# Antibody design against a bacterial resolvase N-terminal domain

A methionine at the very start of the target sequence was the landmark of this site, with both antibody chains gathered around it. The target was the N-terminal domain of a bacterial resolvase, and the binder was an antibody Fv. All structures and effects on binding described here came from computational prediction, not laboratory measurement.

Target sequence: MFRAGLYARVSTDDQQTMPLQIRALREYTVRRGWMIALQVKEIGSGASERQLREKLLEAARRREIDVVLVWRLDRWGRSVADLLATLQELEHLGVGFVSLTEALDL

Starting design: VH: QVQLQQSGGGSVKPGGSLKLSCSASGFTVSNDIMSWVRQTPEKRLEWVASMSHDGKTLYPDTVKGRFTISRDTVKNIVYLQMSSLRSEDTAMYYCVRHYGLKSYWGQGTTVTVSS VL: DVLLTQTPLSLPVSLGEQASISCRSSQSLDLFLAKRVIEWYLQKPGQSPKLLIYKNSFRASGVPDRFSGSGSGTDFTLKISRVEAEDLGIYYCFQSFELPATFGGGTKLEIK

Predicted complex (target, then binder):
Amino acid sequence: MFRAGLYARVSTDDQQTMPLQIRALREYTVRRGWMIALQVKEIGSGASERQLREKLLEAARRREIDVVLVWRLDRWGRSVADLLATLQELEHLGVGFVSLTEALDL
Amino acid sequence: QVQLQQSGGGSVKPGGSLKLSCSASGFTVSNDIMSWVRQTPEKRLEWVASMSHDGKTLYPDTVKGRFTISRDTVKNIVYLQMSSLRSEDTAMYYCVRHYGLKSYWGQGTTVTVSS
Amino acid sequence: DVLLTQTPLSLPVSLGEQASISCRSSQSLDLFLAKRVIEWYLQKPGQSPKLLIYKNSFRASGVPDRFSGSGSGTDFTLKISRVEAEDLGIYYCFQSFELPATFGGGTKLEIK
Repeated sequence: MFRAGLYARVSTDDQQTMPLQIRALREYTVRRGWMIALQVKEIGSGASERQLREKLLEAARRREIDVVLVWRLDRWGRSVADLLATLQELEHLGVGFVSLTEALDL
Repeated sequence: QVQLQQSGGGSVKPGGSLKLSCSASGFTVSNDIMSWVRQTPEKRLEWVASMSHDGKTLYPDTVKGRFTISRDTVKNIVYLQMSSLRSEDTAMYYCVRHYGLKSYWGQGTTVTVSS
Repeated sequence: DVLLTQTPLSLPVSLGEQASISCRSSQSLDLFLAKRVIEWYLQKPGQSPKLLIYKNSFRASGVPDRFSGSGSGTDFTLKISRVEAEDLGIYYCFQSFELPATFGGGTKLEIK
């Protein structure tokens, strides 16, 4: 079965929107028939942000997920360089990447 | 060593019910995605049920409402409850464990639906 | 539903020949950067199906390098560069990217 790793991120000022983001991601997996293997929630403050996204990258390296699912690209990448570097690693591992609200035009 | 031992198959008339069992060893059934896949006499493979590690279930429309996947985490068994059986449900039923890059298949259990 | 159409249905070969099996989906199997969604299984006589290829082209553990997968979108191919006797059986392509998960109709590889 196709396995998803969900990544949700909000700012510390916007924590109330985390449940809405998670619900959107989970509802999408239901419509697709994807199983959730890992769900990561990150609040945009301090040092823990990169470590929590790193849990998904480690799951990809362990071949535990088939796709990373995010609401928007800016939830995943902080810069164009960061986005491209992480997406290239996912492609090398054969792990997909899907954004709910935008298409990648690289 | 991972093993999936199946039981509970047999012959039944249309409209009848059966419950298939899949006893697992070498892993815990609630830690992985478990599925049922059937193979028709024509050798077609059809997915019929899946259960995620957190207990959520998925079915194709062809069996939704008639088939139920369940598990007993104490006995380490996965079940397929089949009801309102039809002749097109005649198949070899496989229990499948999905783990990383591997799938482990049971030996298969034959279900025959005929009058 | 995603229909996976395999061709040929039966593929007689001599040992040592190349074999090529096609799997065509009724709709494109990609979304954004999620494009590697096809698995290939082999069911040898009297056995359960076993994974050969995942994510279109990656060989499962222990699968010889004479097996290769390719393709994207709607057209996917499994190739066997030099067929051996242990390669005989029925080959299936599979997707679980779209609900419901579906298998191809199968291709029987057999000796001439």

Numbering is sequential along each chain, with binder residues marked heavy or light. A script chose the substitutions, and each trial was compared with the parent, the best design up to that point.

## 1. Light Ala34Ile

Once light Ala34Ile was introduced, the predicted interaction with the target strengthened. The alanine, in CDR-L1, had only grazed target Val67, Gly96, Phe97 and Val98. Isoleucine packed against target Phe2, Trp34, Val67 and Val98, probably filling a hydrophobic space that a methyl group left open. Although light residues 31 to 33 gave up some packing, this design became the parent.

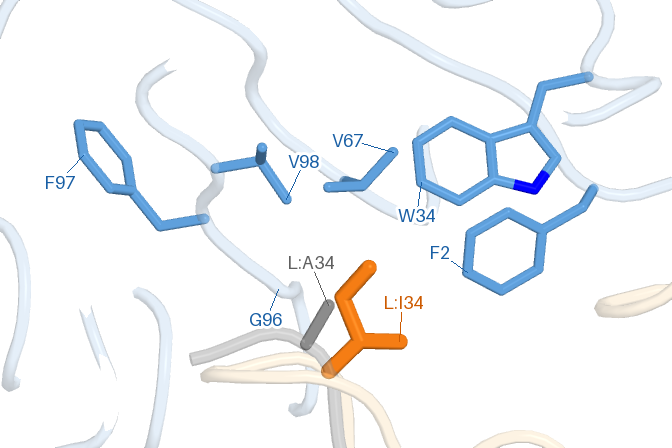
Light Ala34Ile among target Phe2, Trp34, Val67 and Val98, with the old side chain gray, the new one orange and target residues blue. In every panel, a dashed line is a polar contact in that particular model; the discussion ignores those that don't recur across predictions.

## 2. Heavy Ser50Leu

The predicted effect of heavy Ser50Leu on affinity was strongly detrimental. Both residues at this CDR-H2 position packed against target Met1. With leucine, however, heavy His53 lost its hydrogen bond to the target Ile36 backbone, and heavy Leu58 left target Gly33. The larger side chain may have crowded the methionine and displaced the loop. Serine was retained.

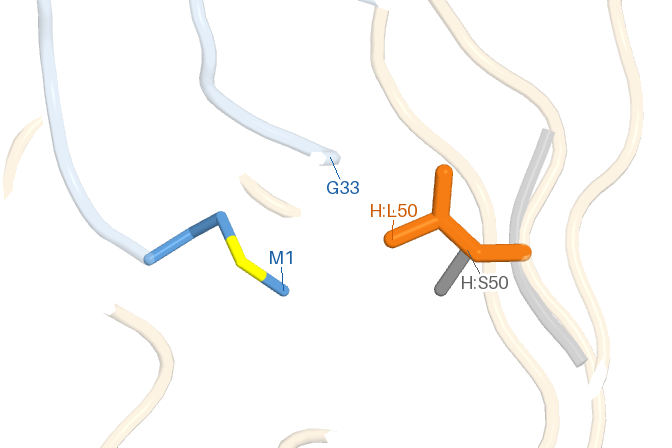
Heavy Ser50Leu near target Met1 and Gly33, with the old binder laid onto the new pose.

## 3. Light Val37Pro and light Tyr54Lys

In the model, light Val37Pro with light Tyr54Lys appeared to compromise binding severely. The CDR-L1 valine had rested on target Phe2, whereas proline made no lasting contact. The framework tyrosine had packed against and hydrogen-bonded to target Arg63; lysine instead put a positive charge near target Arg3. Heavy Gly100 also lost its backbone hydrogen bond to that arginine. Lost packing and repulsion were both plausible causes, and the pair was dropped.

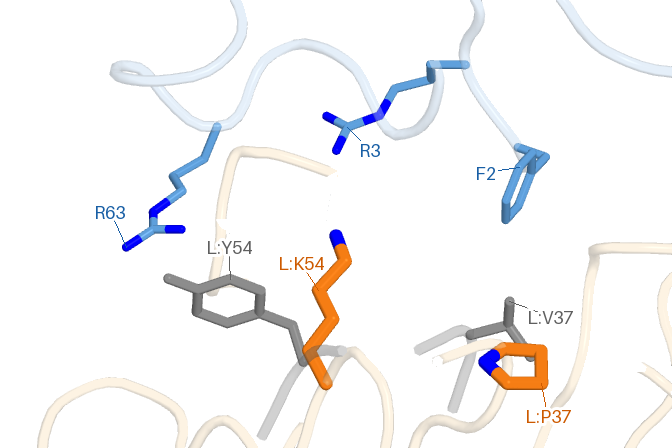
Light Val37Pro and Tyr54Lys with target Phe2, Arg3 and Arg63.

## 4. Light Phe58Leu

With light Phe58Leu in place, the computed interaction weakened. The CDR-L2 phenylalanine had packed on the helical target residue Leu93, but leucine only brushed it and target Arg63. Hydrophobicity alone was apparently insufficient without the reach and broad face of the ring. The parent kept phenylalanine.

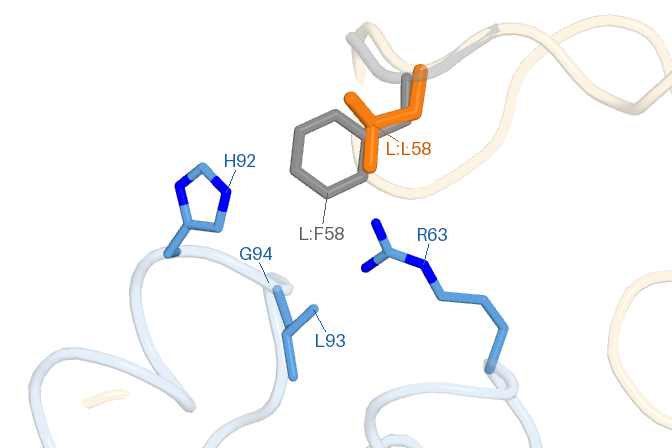
Light Phe58Leu beside target Arg63, His92, Leu93 and Gly94.

## 5. Heavy Met51Arg and light Ser96Leu

The expected effect of heavy Met51Arg with light Ser96Leu was highly unfavorable. In the parent, the CDR-H2 methionine lay at the fringe of target Met35, while the CDR-L3 serine packed on target Met1 and hydrogen-bonded to the target Phe2 backbone. Leucine has no hydroxyl for such a bond, and arginine added a charge. The variant could not be placed reliably on the target, so neither explanation could be checked, and it was set aside.

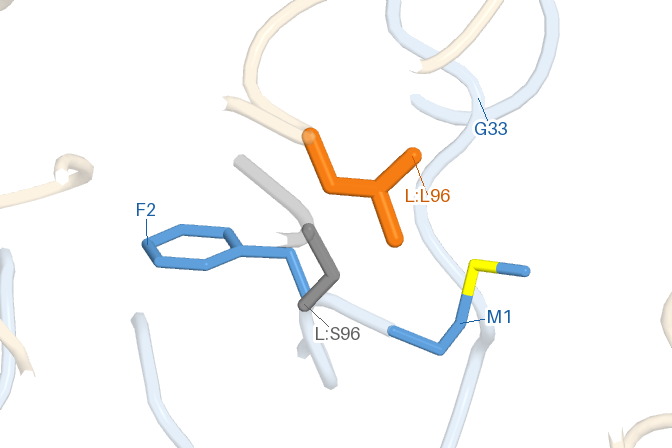
Light Ser96Leu with target Met1, Phe2 and Gly33.

## 6. Light Ile34Gly and light Ser96Phe

By prediction, light Ile34Gly with light Ser96Phe appeared to impair binding greatly. Glycine removed the side chain that had packed against target Phe2, Trp34, Val67 and Val98, and phenylalanine put a large ring where serine had fitted beside target Met1. Again no dependable complex emerged, and the parent stood. Enlarging light Ser96 was common to this trial and the previous one, which was suggestive, but neither isolated it.

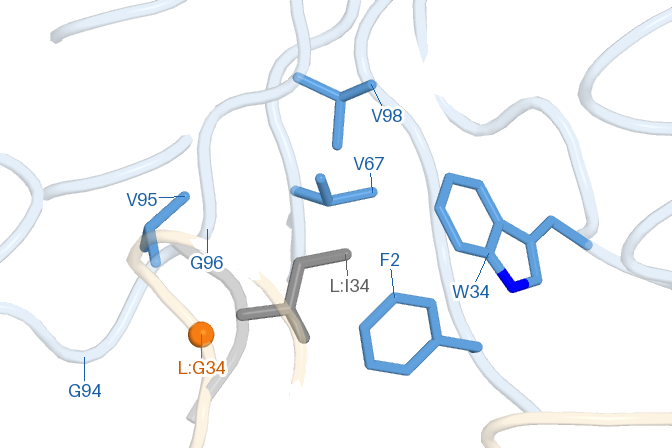
Light Ile34Gly among target residues including Phe2, Trp34, Val67 and Val98.

## 7. Light Phe97Tyr

After light Phe97Tyr was introduced, the modelled interaction weakened. The CDR-L3 tyrosine preserved the packing on target Phe2 and Trp34 and the backbone hydrogen bond to the latter. It even added packing and a hydrogen bond with target Arg32. These contacts did not explain the decline, and the substitution was not kept.

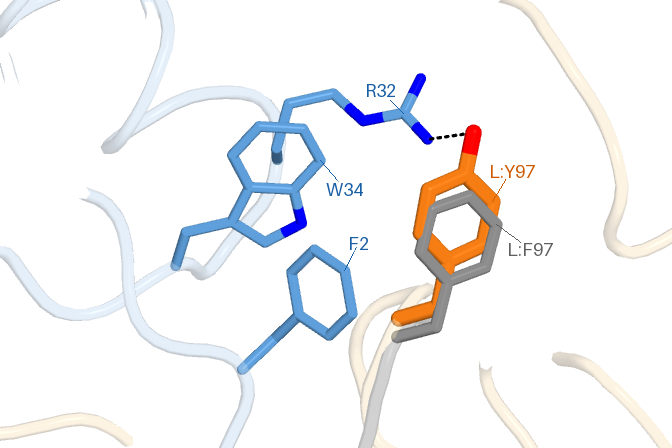
Light Phe97Tyr next to target Phe2, Arg32 and Trp34.

## 8. Light Arg36Lys

The computed effect of light Arg36Lys on affinity was detrimental. The CDR-L1 arginine had formed a salt bridge with target Glu91, whereas lysine scarcely reached that residue or target Gly94. Since the charge was conserved, arginine's length or its flat guanidinium group may have mattered. Arginine stayed.

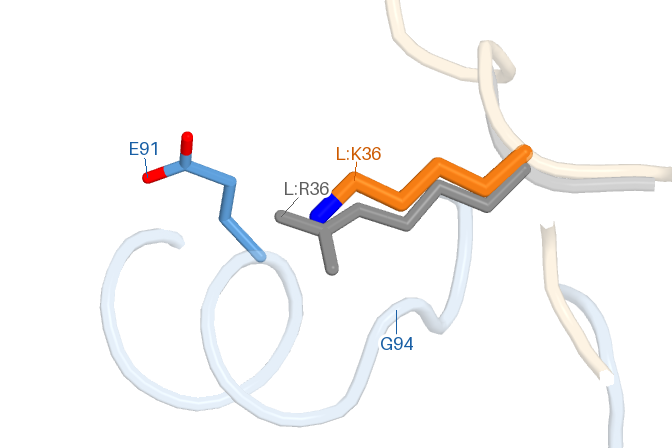
Light Arg36Lys near target Glu91 and Gly94.

## 9. Light Asp30Gln

According to the model, light Asp30Gln appeared to boost binding. Neither residue held a steady contact with the target, but their CDR-L1 neighbors shifted. Light Leu31 packed on target Arg32, light Phe32 packed on target Val98, and light Leu33 gained a backbone-to-backbone hydrogen bond with target Phe97. The benefit was presumably indirect, perhaps through the loop's shape or the removal of a negative charge. This design became the parent.

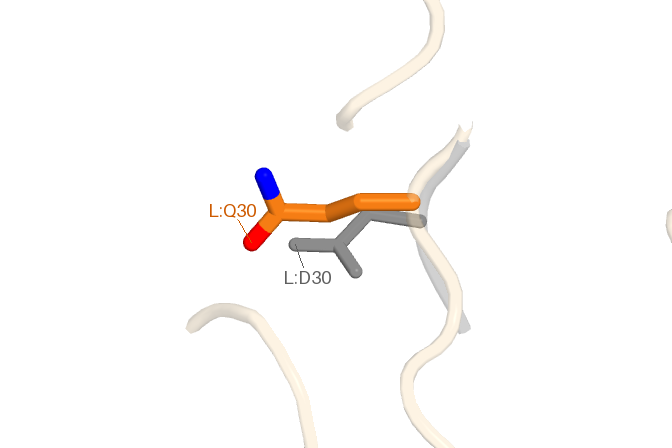
Light Asp30Gln, with no target residue close enough to be drawn.

## 10. Heavy Lys56Ser

Once heavy Lys56Ser was made, the predicted interaction persisted essentially unaltered. The CDR-H2 lysine had sat near the like-charged target Arg26, and serine merely skimmed target Met35. Light Ala101 gained packing on target Met1, while the CDR-L1 contacts gained in trial 9 disappeared. Either the repulsion was mild or relieving it was offset by those losses. The parent was unchanged.

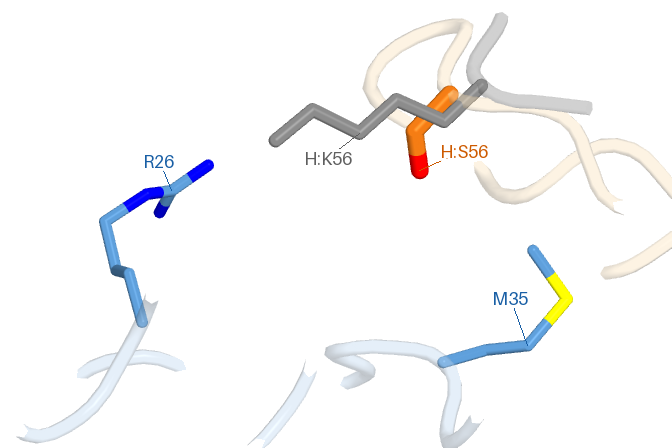
Heavy Lys56Ser with target Arg26 and Met35.

## 11. Light Tyr54Trp

For light Tyr54Trp, no real effect on affinity was expected. Tryptophan still packed against target Arg63 but lacked the tyrosine's hydrogen bond to it, and light Leu33 lost its backbone bond to target Phe97. An aromatic face against the arginine therefore seemed to matter more than the hydroxyl. With nothing gained, tyrosine remained.

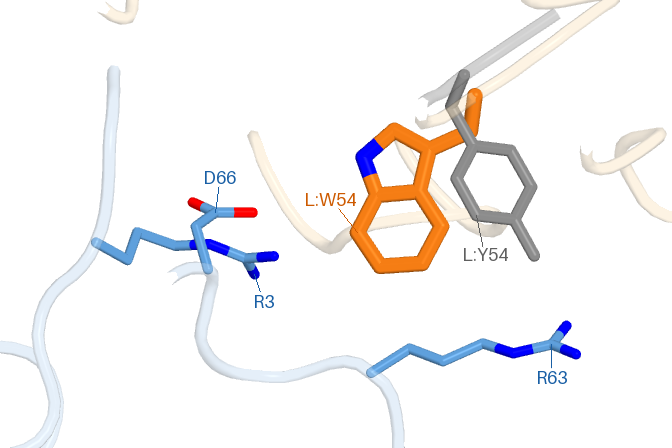
Light Tyr54Trp beside target Arg3, Arg63 and Asp66.

## 12. Light Leu33Phe and light Phe97Leu

In the prediction, light Leu33Phe with light Phe97Leu appeared to compromise binding. Light Leu33 had packed on target Leu87, Phe97, Leu104 and Leu106. Its replacement kept only the last two and lost the backbone bond to target Phe97, while light Phe32 came away from target Ala103 and Leu104. Leucine at light 97 preserved that position's contacts. The disruption thus centered on CDR-L1, possibly from a poorly fitting ring, although the substitutions were not tested separately. Neither was kept.

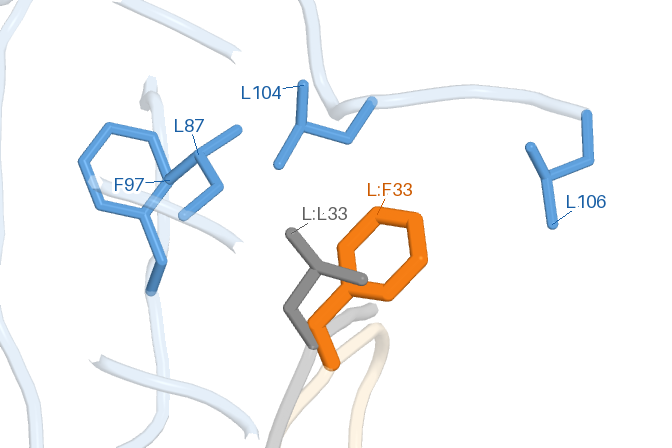
Light Leu33Phe with target Leu87, Phe97, Leu104 and Leu106.

## 13. Heavy Leu58Gln and light Val37Ala

When heavy Leu58Gln and light Val37Ala were introduced, the predicted interaction weakened sharply. The leucine had covered target Gly33 and Met35, and the valine had touched target Phe2. One substitution made a hydrophobic contact polar and the other shortened one, so either could have loosened the interface. The model found no trustworthy arrangement for the complex, and both were discarded.

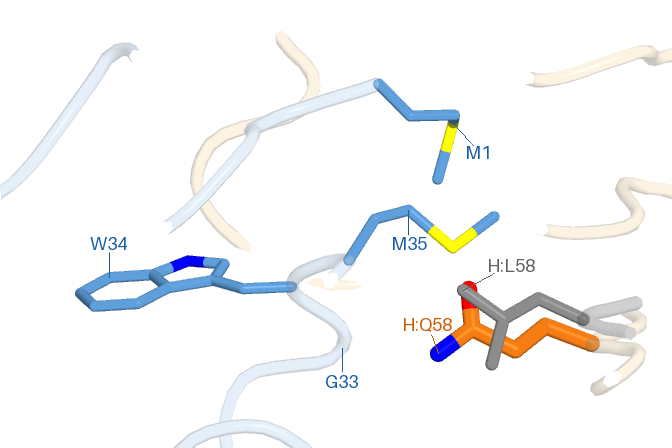
Heavy Leu58Gln near target Met1, Gly33, Trp34 and Met35.

## 14. Heavy Tyr99Gly and light Lys55Tyr

The modelled effect of heavy Tyr99Gly with light Lys55Tyr was beneficial. The CDR-H3 tyrosine had made no stable contact, whereas glycine bonded through its backbone to target Arg3, and neighboring heavy His98 gained a hydrogen bond to the target Met1 backbone. Heavy Ser50 also picked up packing on target Met35.

In CDR-L2, lysine had formed a salt bridge with target Asp66 and a hydrogen bond to the target Gly94 backbone. Tyrosine instead hydrogen-bonded to target Asp66 and the Ile65 backbone, and packed against target Asp66, Leu93 and Gly94. Glycine may have let its loop settle closer, and the ring may have covered its patch better, but their shares could not be separated. Both entered the new parent.

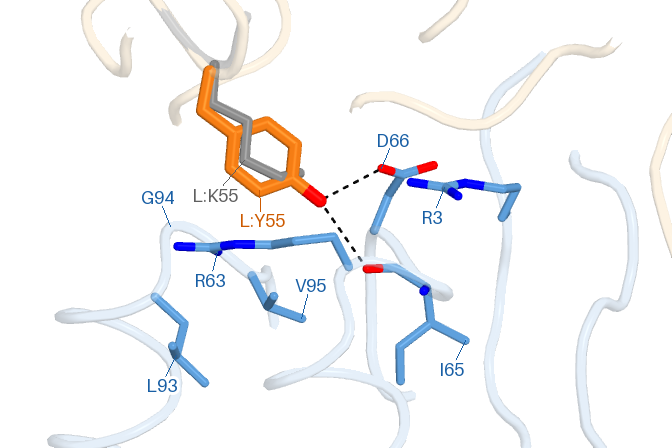
Light Lys55Tyr among target residues including Ile65, Asp66, Leu93 and Gly94.

## 15. Light Arg36Asn

As computed, light Arg36Asn appeared to reduce binding. In this parent the arginine only grazed target Gly94, as did asparagine, so a lost salt bridge could not be the cause. Light Leu33 lost its backbone bond to target Phe97. Together with trial 8, this hinted that arginine helped support CDR-L1, though its direct contacts explained little. It was retained.

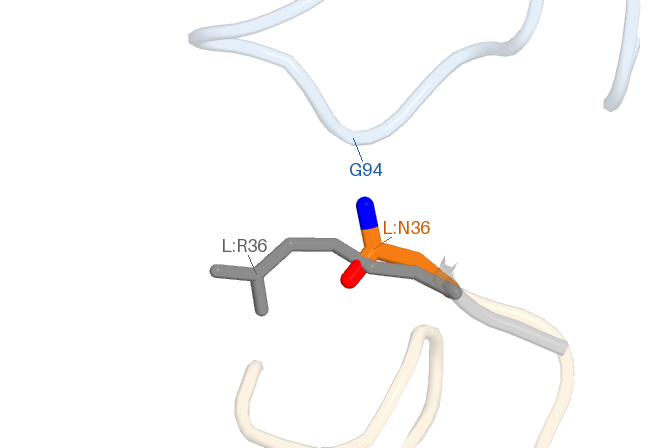
Light Arg36Asn beside target Gly94.

## 16. Light Phe97Arg

With light Phe97Arg introduced, the predicted interaction stayed about the same. Arginine maintained the packing on target Phe2 and Trp34, plausibly through its long aliphatic stem, along with the backbone hydrogen bond to the tryptophan. Light Leu31 and Leu33 gained packing on target Arg32 and Asp105, respectively. A ring was evidently not essential here, but the parent was not replaced.

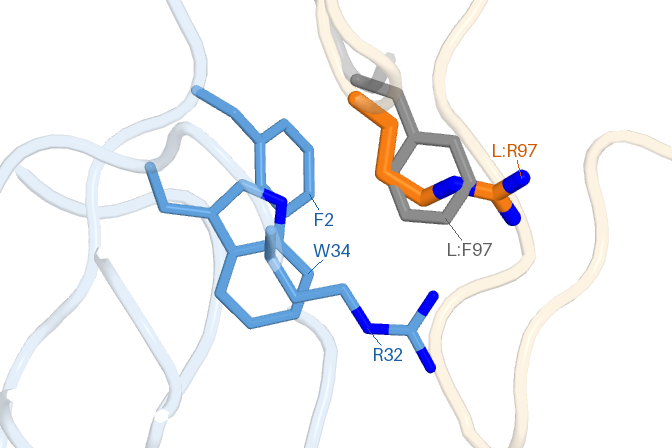
Light Phe97Arg with target Phe2, Arg32 and Trp34.

## 17. Heavy Leu58Tyr and light Ile34Leu

The predicted effect of heavy Leu58Tyr with light Ile34Leu was detrimental. Tyrosine packed on target Met35 as leucine had. At light 34, leucine kept target Phe2, Trp34 and Val67 but exchanged target Val98 for Gly96, and elsewhere heavy His98 gained packing on target Met1. Isoleucine's branching may have fitted the hydrophobic patch better, although the tyrosine could also have been responsible. Neither was carried forward.

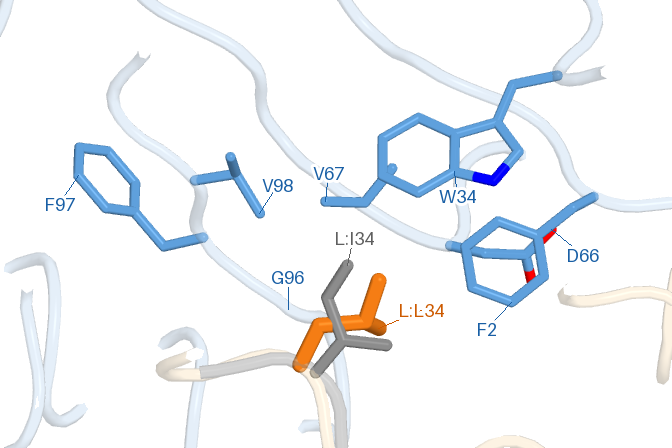
Light Ile34Leu among target residues including Phe2, Trp34, Val67, Gly96 and Val98.

## The resulting design and what the target wants

The overall best design came from trial 14 and carried light Asp30Gln, Ala34Ile and Lys55Tyr with heavy Tyr99Gly. It was predicted to bind far better than the starting design, and its interface was modelled with confidence.

Final design: VH: QVQLQQSGGGSVKPGGSLKLSCSASGFTVSNDIMSWVRQTPEKRLEWVASMSHDGKTLYPDTVKGRFTISRDTVKNIVYLQMSSLRSEDTAMYYCVRHGGLKSYWGQGTTVTVSS VL: DVLLTQTPLSLPVSLGEQASISCRSSQSLQLFLIKRVIEWYLQKPGQSPKLLIYYNSFRASGVPDRFSGSGSGTDFTLKISRVEAEDLGIYYCFQSFELPATFGGGTKLEIK

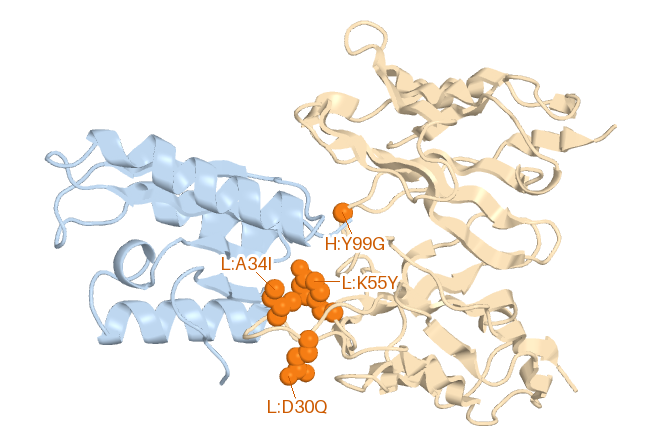
The whole final complex, with the target pale blue, the binder pale orange and the side chains that differ from the start as orange spheres.

The predictions favored hydrophobic side chains sized to the surface around target Phe2 and Trp34, most clearly isoleucine at light 34. Light Val37 and Phe97 completed that packing, light Leu33 lay along target Phe97, and heavy Leu58 covered target Met35. Light 97 tolerated arginine but fared worse with tyrosine.

Around target Met1, the predictions favored small residues: serine at heavy 50 and, less certainly, at light 96. Along target Arg63, Asp66 and Leu93, they favored aromatics at light 54, 55 and 58, with the tyrosine at light 55 supported only jointly with heavy Gly99. In CDR-L1 they preferred glutamine to aspartate at light 30, and arginine to lysine or asparagine at light 36.

The changes to avoid, on these predictions, were added bulk beside target Met1 and shorter side chains on the hydrophobic contacts, and possibly a positive charge near target Arg3.